Client: The target is a DUF2147 domain-containing protein from Cyclobacterium: MNLRQTQWLTKTVTLFFVSILTAFSFRAHAQIEGQWKDTEKGITIFIYEQEGKYFGRLISSEDAEQNKQIQENGKIVLLRDFEKKSDTKFCCGTIFQPKAKRTLDATLYLEDDKTLKINASYGFFSGTKYWKRL

The starting nanobody, numbered sequentially along its chain, is: QVQLVESGGGLVQPGGSLRLSCAASGFTFSRYDMYWVRQAPGKGPEWLSHMNPSGTTTKYTDSVKGRFTISRDNAKNTLYLQMNSLKPDDTAVYYCVAGNIFDPDSFYWGQGTQVTVSS

Computed backbone of the complex, before any changes:
């Protein structure tokens, strides 16, 4: 390998590496997608976008029996049809409660990169919960 | 063990006032949404009022708005309902309810206190 080829490869790798870092920085900013934990229930939810709306799938539980049911049944979607209103607000969706067989109206807020605030209501009832990013 | 004990009910004339209390124990009161619910004879339950854990947000059903006031004292683990301008239609058993909308199994009810509004 001659000196000119080595210098050219070094410049190419440097420019490529800078481009990768820049793209990574933009992707990390204010995104809701990924794995979130409800520490009170001991469950992990994967949030994803599909056809312009946001969903959350139950992917694991610290309760061994529930975790077995998740592995056998798979596709339990707890968060449904959320609409992005801003970088931090996702409204107009629902939370499914399988045990109670009921659906809550909800809004999600990215409080920061690692904290998701969940406001929910069902008729006269309402409440707030927080999830942590994994 | 979770307990909610209502008190302050009784017989009162139309136009009168009553203050209900609900003493809570066996759970972290300051972390719970609290509700007042009443049930009149032969009717289903009617949800009257809601207060968030910090006591900064309240909600009332239309039939009691302006006449009833919900409050809480988190230092004393006590919920209150001030009832003014009472009407015969307010006659019911009044229940204190603590809840967590994210866990339906965490709704707790008191035994109730009778309020009778009659001449």
């Amino acid at each position: 390998m001659n000196l000119r080829q080595t210098q050219w490869l070094t410049k190419t790798v440097t420019l490529f590496f800078v481009s990768i870092l820049t793209a990574f920085s933009f992707r990390a900013h204010a995104q809701i997608e990924g794995q979130w934990k409800d520490t009170e229930k001991g469950i992990t939810i994967f949030i994803y976008e599909q056809e312009g709306k946001y969903f959350g799938r139950l992917i694991s539980s610290e309760d061994a029996e529930q975790n077995k049911q998740i592995q056998e049944n798979g596709k339990i979607v707890l968060l449904r049809d959320f609409e992005k209103k801003s970088d931090t607000k996702f409204c107009c969706g629902t939370i499914f409660q399988p045990k109670a067989k009921r659906t809550l109206d909800a809004t999600l807020y990215l409080e920061d990169d690692k904290t998701l605030k969940i406001n929910a209501s069902y008729g006269f009832f309402s409440g707030t919960k927080y999830w942590k990013r994994l | 063990q979770v307990q909610l004990v209502e008190s302050g009910g009784g017989l009162v004339q139309p136009g009168g006032s009553l203050r209900l209390s609900c003493a809570a124990s066996g759970f972290t009161f300051s972390r719970y949404d609290m509700y007042w619910v009443r049930q009149a004879p032969g009717k289903g339950p009617e949800w009257l009022s809601h207060m968030n854990p910090s006591g900064t947000t309240t909600k009332y059903t239309d039939s009691v708005k302006g006449r009833f006031t919900i409050s809480r004292d988190n230092a004393k683990n006590t919920l209150y309902l001030q009832m003014n301008s009472l009407k015969p239609d307010d006659t019911a058993v009044y229940y204190c309810v603590a809840g967590n909308i994210f866990d339906p199994d965490s709704f707790y009810w008191g035994q109730g206190t009778q309020v009778t509004v009659s001449s």

Consultant: All structures here are computed, and every effect on binding comes from a calculation on the interface, not an experiment.

Client: What does K59G do to the nanobody?

Consultant: It is expected to reduce affinity sharply. K59, in CDR2, rests against F124 on a target loop, and without it the binder has no reliable modelled placement. Lysine's long hydrocarbon stem can cover an aromatic ring, whereas glycine offers no side chain and may loosen the backbone. The starting design remains the baseline.

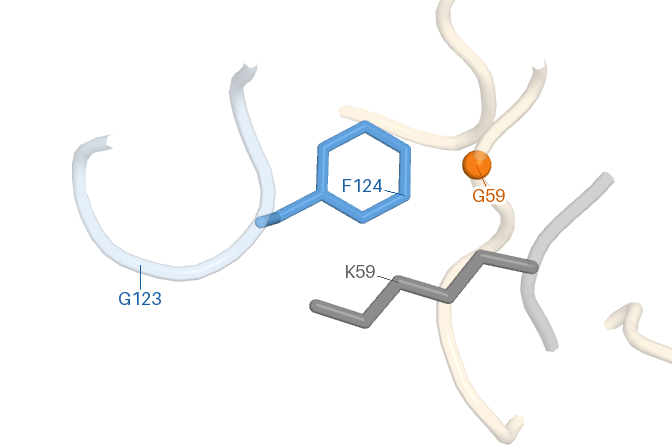
K59G near target G123 and F124, with the old side chain in gray, the new residue in orange and the target in blue. The close-ups each come from a single predicted structure, whose polar contacts are dashed; the description keeps to bonds found in a majority of the models.

Client: How about Y35M with I101D?

Consultant: Predicted affinity is far lower. Y35, in CDR1, lies against target F124 and F125. I101, in CDR3, nestles among target L104, Y122, F125 and their neighbors, while its backbone hydrogen-bonds to target Q97 and R102. The variant has no convincing binding arrangement. Putting a charge in that greasy site is probably costly, but the lost ring at 35 could matter too, and both substitutions are dropped.

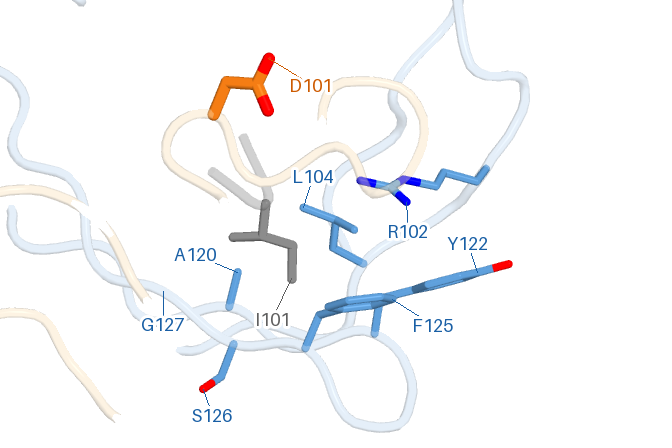
I101D overlaid on the earlier pose, near target R102, L104, Y122 and F125.

Client: What happens with G99A?

Consultant: This variant is expected to be a much stronger binder. G99, in CDR3, has no lasting contact with the target, while alanine's methyl group reaches target F125. It plausibly fills a small gap beside a ring that the binder's Y35, W47, I101 and F107 already surround. Alanine may also make the loop less flexible, so that less freedom is lost on binding. G99A joins the baseline.

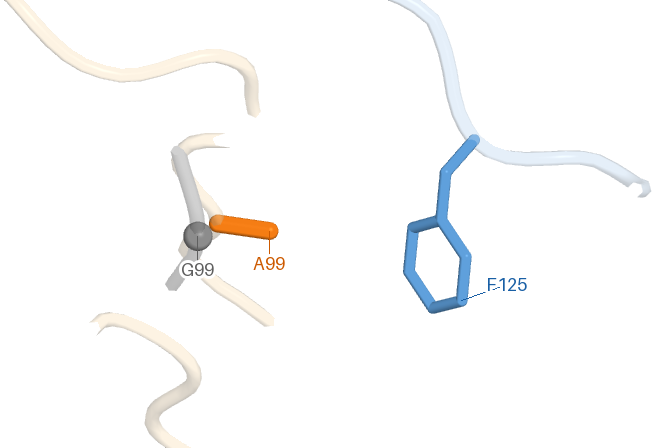
G99A beside target F125.

Client: And T58A on that baseline?

Consultant: Predicted affinity is essentially unchanged. Neither threonine nor alanine at this CDR2 position stays in touch with the target, so trimming the side chain apparently costs and gains nothing. The baseline keeps T58.

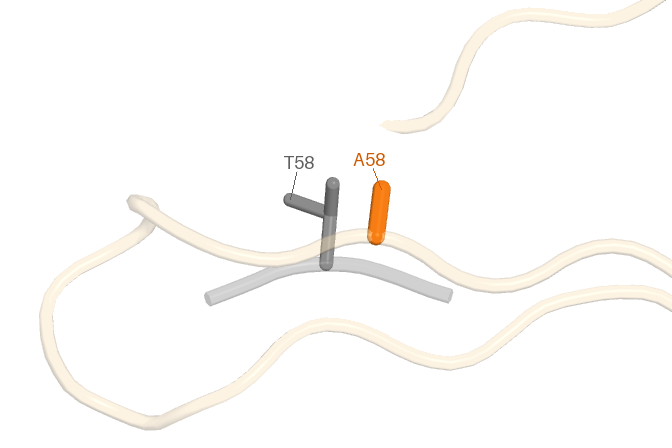
T58A, with no target residue near enough to be drawn.

Client: What about A99D together with F107W?

Consultant: The pair is expected to weaken binding greatly. In the baseline, both CDR3 residues press on target F125, and the variant cannot be placed with any certainty. Aspartate would bring a charge against a nonpolar ring, and tryptophan needs more room than phenylalanine. Either could be responsible, and neither is kept.

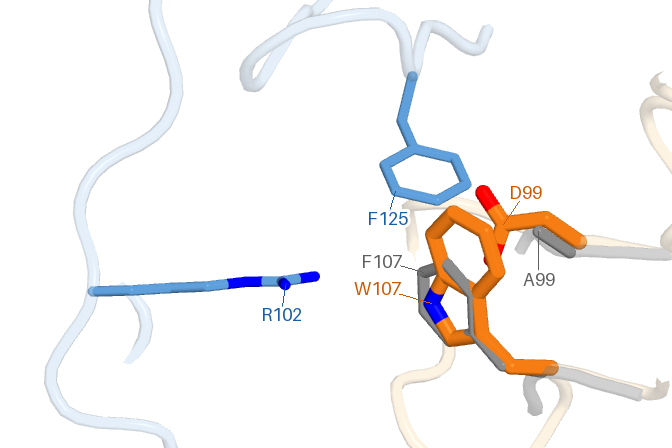
A99D and F107W overlaid on the earlier pose, near target R102 and F125.

Client: How does the combination of A99V and F102Y fare?

Consultant: Its predicted affinity is well below the baseline's. Valine still touches target F125. The binder's F102, in CDR3, lies across target L104, I118, A120 and the strand from G127 to K129, with a backbone hydrogen bond to target K41. Tyrosine keeps all that and adds hydrogen bonds to target Q97 and the backbone of I118, A120 and G127. Meanwhile, the baseline's bond from binder H50 to target S126 disappears.

The contacts do not readily explain so large a drop. Valine may crowd its site, or burying the hydroxyl may cost more than the new bonds repay. The baseline stands.

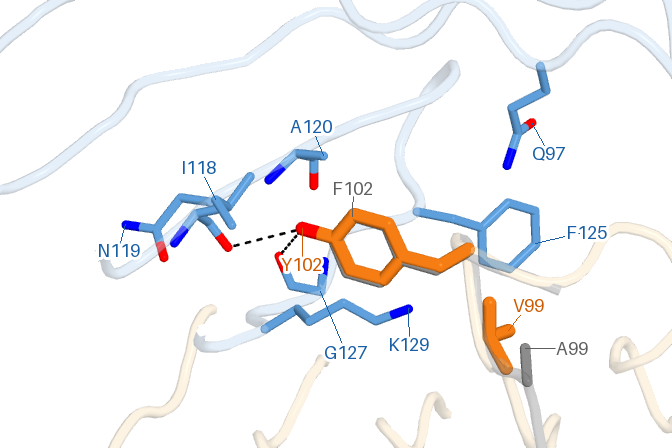
F102Y and A99V among target Q97, I118, A120, F125 and G127.

Client: Suppose the substitutions are Y35F and F102W.

Consultant: That is expected to be a far weaker binder. Besides touching target F124 and F125, the baseline's Y35 hydrogen-bonds to the backbone of target S126, which phenylalanine cannot do. Tryptophan may also be too bulky for the site around target I118 and A120. With no dependable model of this complex, and both changes made together, the cause stays open. Neither is carried forward.

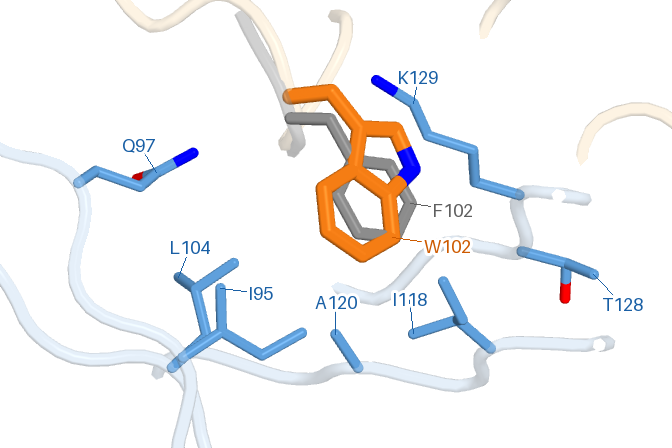
F102W near target I95, L104, I118, A120 and K129.

Client: What does Y35I do alone?

Consultant: It is expected to reduce affinity heavily. Isoleucine only grazes target F125, giving up tyrosine's contact with F124 and its bond to S126. The surroundings rearrange as well: binder D33 and H50 now meet target F125, and I101 meets target A120, but W47 leaves F124 and H50 loses its bond to S126. Being hydrophobic is evidently not enough here. The site seems to need tyrosine's reach and flat ring, perhaps with its hydroxyl, so Y35 stays.

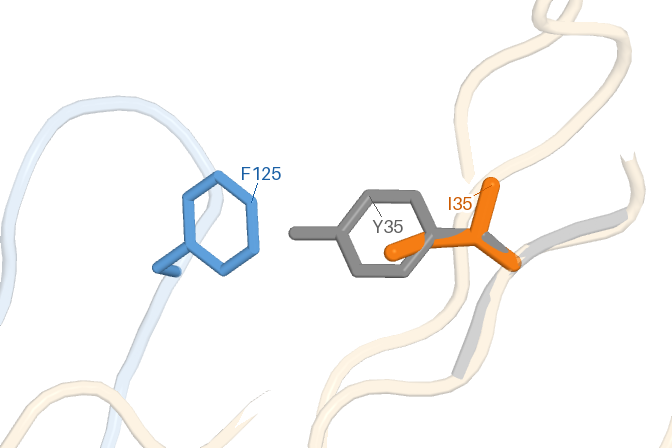
Y35I near target F125, with the earlier binder overlaid on the new pose.

Client: And F102L?

Consultant: Predicted affinity is lower. Leucine touches the same target residues that phenylalanine rests on, but the backbone bond to target K41 is gone. Binder A99 also loses target F125, and I101 loses both its contact with target S121 and its bond to target R102. New contacts from binder D33 to target S126 and from binder N100 to target G127 do not make up the difference. Leucine probably suits the nonpolar site but, lacking a broad ring, seats CDR3 less well. F102 is retained.

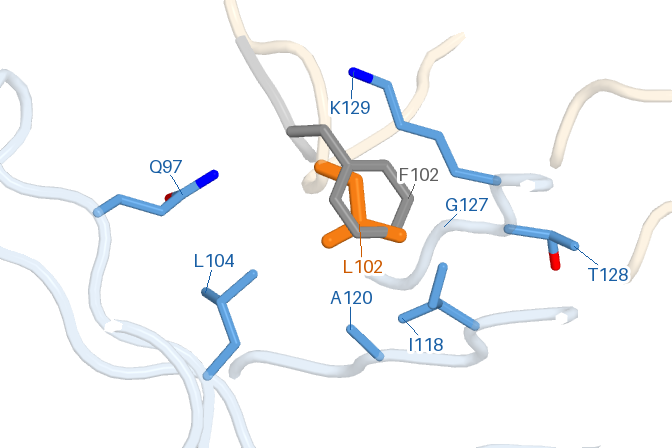
F102L against target L104, I118, A120 and G127 to K129.

Client: What comes of Y35S with F107Y?

Consultant: A much weaker binder is expected. Serine at 35 makes no sustained contact, so tyrosine's hold on target F124, F125 and S126 is lost. Y107 stays on F125 and gains a hydrogen bond to target R102, and binder H50 also comes against F125. Given the result for Y35I, position 35 is the likelier cause, though the effect of F107Y alone is unknown. The baseline does not change.

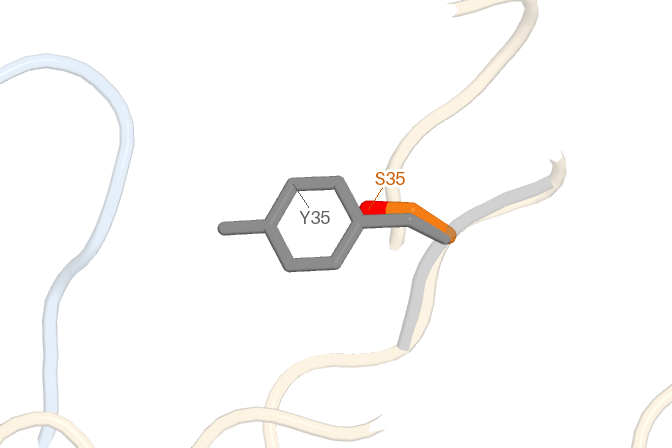
Y35S, with the earlier binder overlaid on the new pose and no target residue close enough to show.

Client: How about H50L and I101R?

Consultant: Predicted affinity falls steeply. H50, in CDR2, touches target F124 and hydrogen-bonds to S126, a bond that leucine's side chain cannot make. Arginine brings a long, positive side chain into I101's largely nonpolar site, close to the target's own R102. Both are plausible liabilities, but the variant's position on the target is too uncertain to say more, and it is set aside.

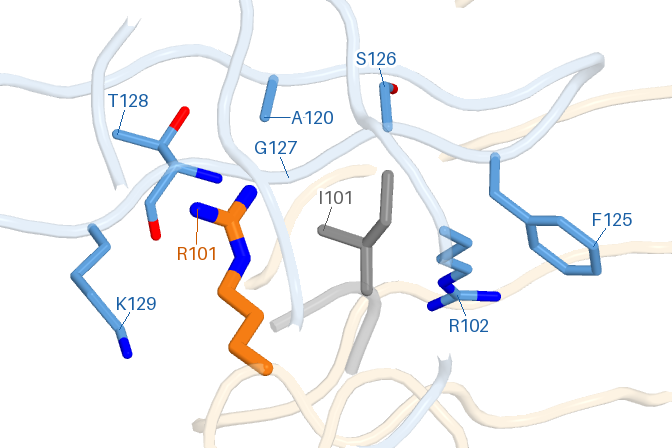
I101R overlaid on the earlier pose, near target R102, A120, F125 and K129.

Client: What about I101H by itself?

Consultant: This is expected to reduce affinity by a wide margin. Isoleucine fits among target L104, Y122 and F125, whereas histidine yields no trustworthy bound structure. Here the loss belongs to position 101 alone. A flat, polar ring probably cannot stand in for a branched hydrocarbon, a reading consistent with the aspartate and arginine variants. I101 stays.

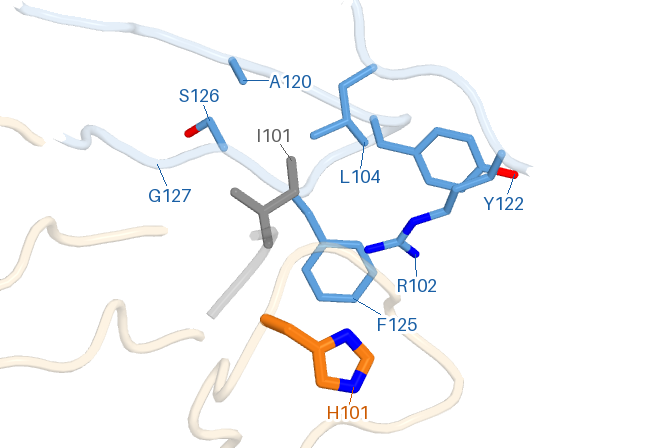
I101H overlaid on the earlier pose, among target L104, A120, Y122 and F125.

Client: What is the effect of F102Q?

Consultant: The variant is expected to bind far more weakly. Phenylalanine's seat on target L104, I118 and A120 gives way to an uncertain arrangement. A polar amide is presumably a poor partner for those hydrocarbon side chains, which would explain why glutamine costs more than leucine does. The baseline keeps F102.

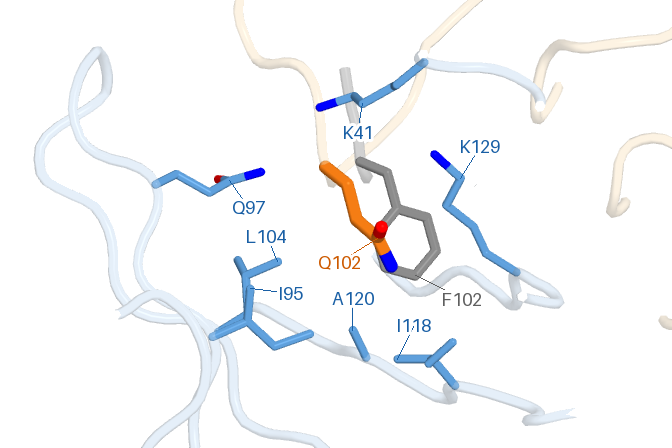
F102Q near target K41, I95, L104, I118 and A120.

Client: How do D33Y and F107M perform together?

Consultant: Predicted affinity stays about level. D33, in CDR1, only brushes target S126 and G127, while tyrosine settles against them. Methionine maintains the contact from 107 to target F125, so a ring may not be essential there. Binder I101 gains target A120, but H50 loses its bond to S126 and K59 comes away from F124.

Gains and losses may cancel. Since K59's contact can go without a net penalty here, the effect of K59G may involve more than that contact. Neither substitution is adopted.

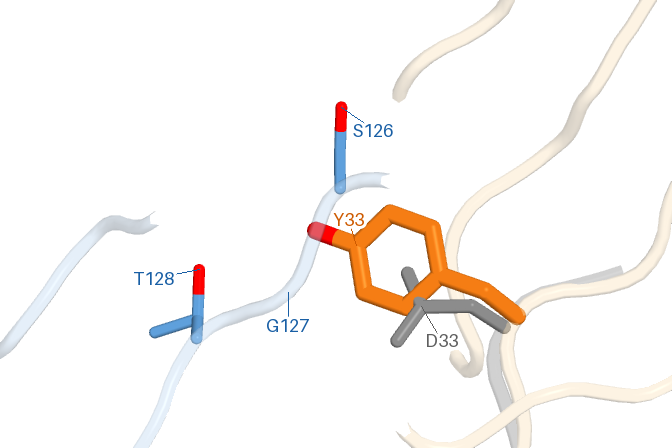
D33Y beside target S126, G127 and T128.

Client: And R31K with Y32I?

Consultant: The pair is expected to enhance affinity. Neither CDR1 position holds a persistent contact with the target, before or after, although binder I101 newly touches target A120. That contact also appears in variants that bring no improvement, so it does not explain the gain. An indirect effect on how the loops sit is possible, and neither substitution can be credited alone. Both enter the baseline.

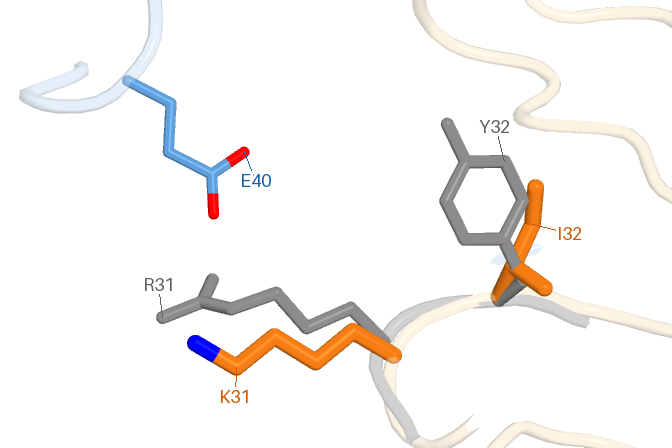
R31K and Y32I, with target E40 nearby.

Client: Which design comes out best overall?

Consultant: The one carrying R31K, Y32I and G99A, whose predicted affinity is far higher than the starting nanobody's and whose interface is modelled with confidence: QVQLVESGGGLVQPGGSLRLSCAASGFTFSKIDMYWVRQAPGKGPEWLSHMNPSGTTTKYTDSVKGRFTISRDNAKNTLYLQMNSLKPDDTAVYYCVAANIFDPDSFYWGQGTQVTVSS

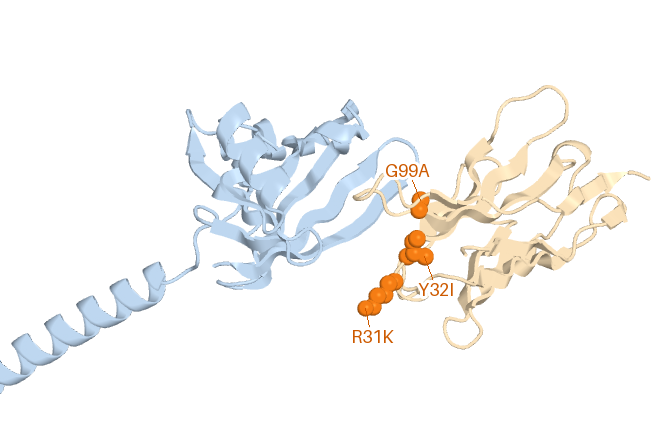
The final complex, with the target in pale blue, the binder in pale orange and the side chains that differ from the start as orange spheres.

Client: What does this target want from a binder?

Consultant: The predictions favor a close-fitting, mostly nonpolar enclosure for target F124 and F125. Binder Y35 and W47 meet both rings, H50 and K59 flank F124, and A99 and F107 rest on F125. Tyrosine is preferred at 35, where it also bonds to the target backbone, and alanine is preferred to glycine at 99. Position 107 may accept another nonpolar side chain, such as methionine.

They also favor a branched hydrophobic residue at 101 and phenylalanine at 102, lying across the target's strands while their backbones bond to target Q97, R102 and K41. In the final model, binder P104 touches target A100 and binder D105 forms a salt bridge with target K99, though neither binder position is varied.

The changes to avoid, by these predictions, are polar or charged side chains at 101 and 102, smaller ones at 35, and glycine at 59. Larger residues at 99 and 102 look risky, although they appear only in paired substitutions, and extra hydrogen bonds are no guarantee of higher predicted affinity.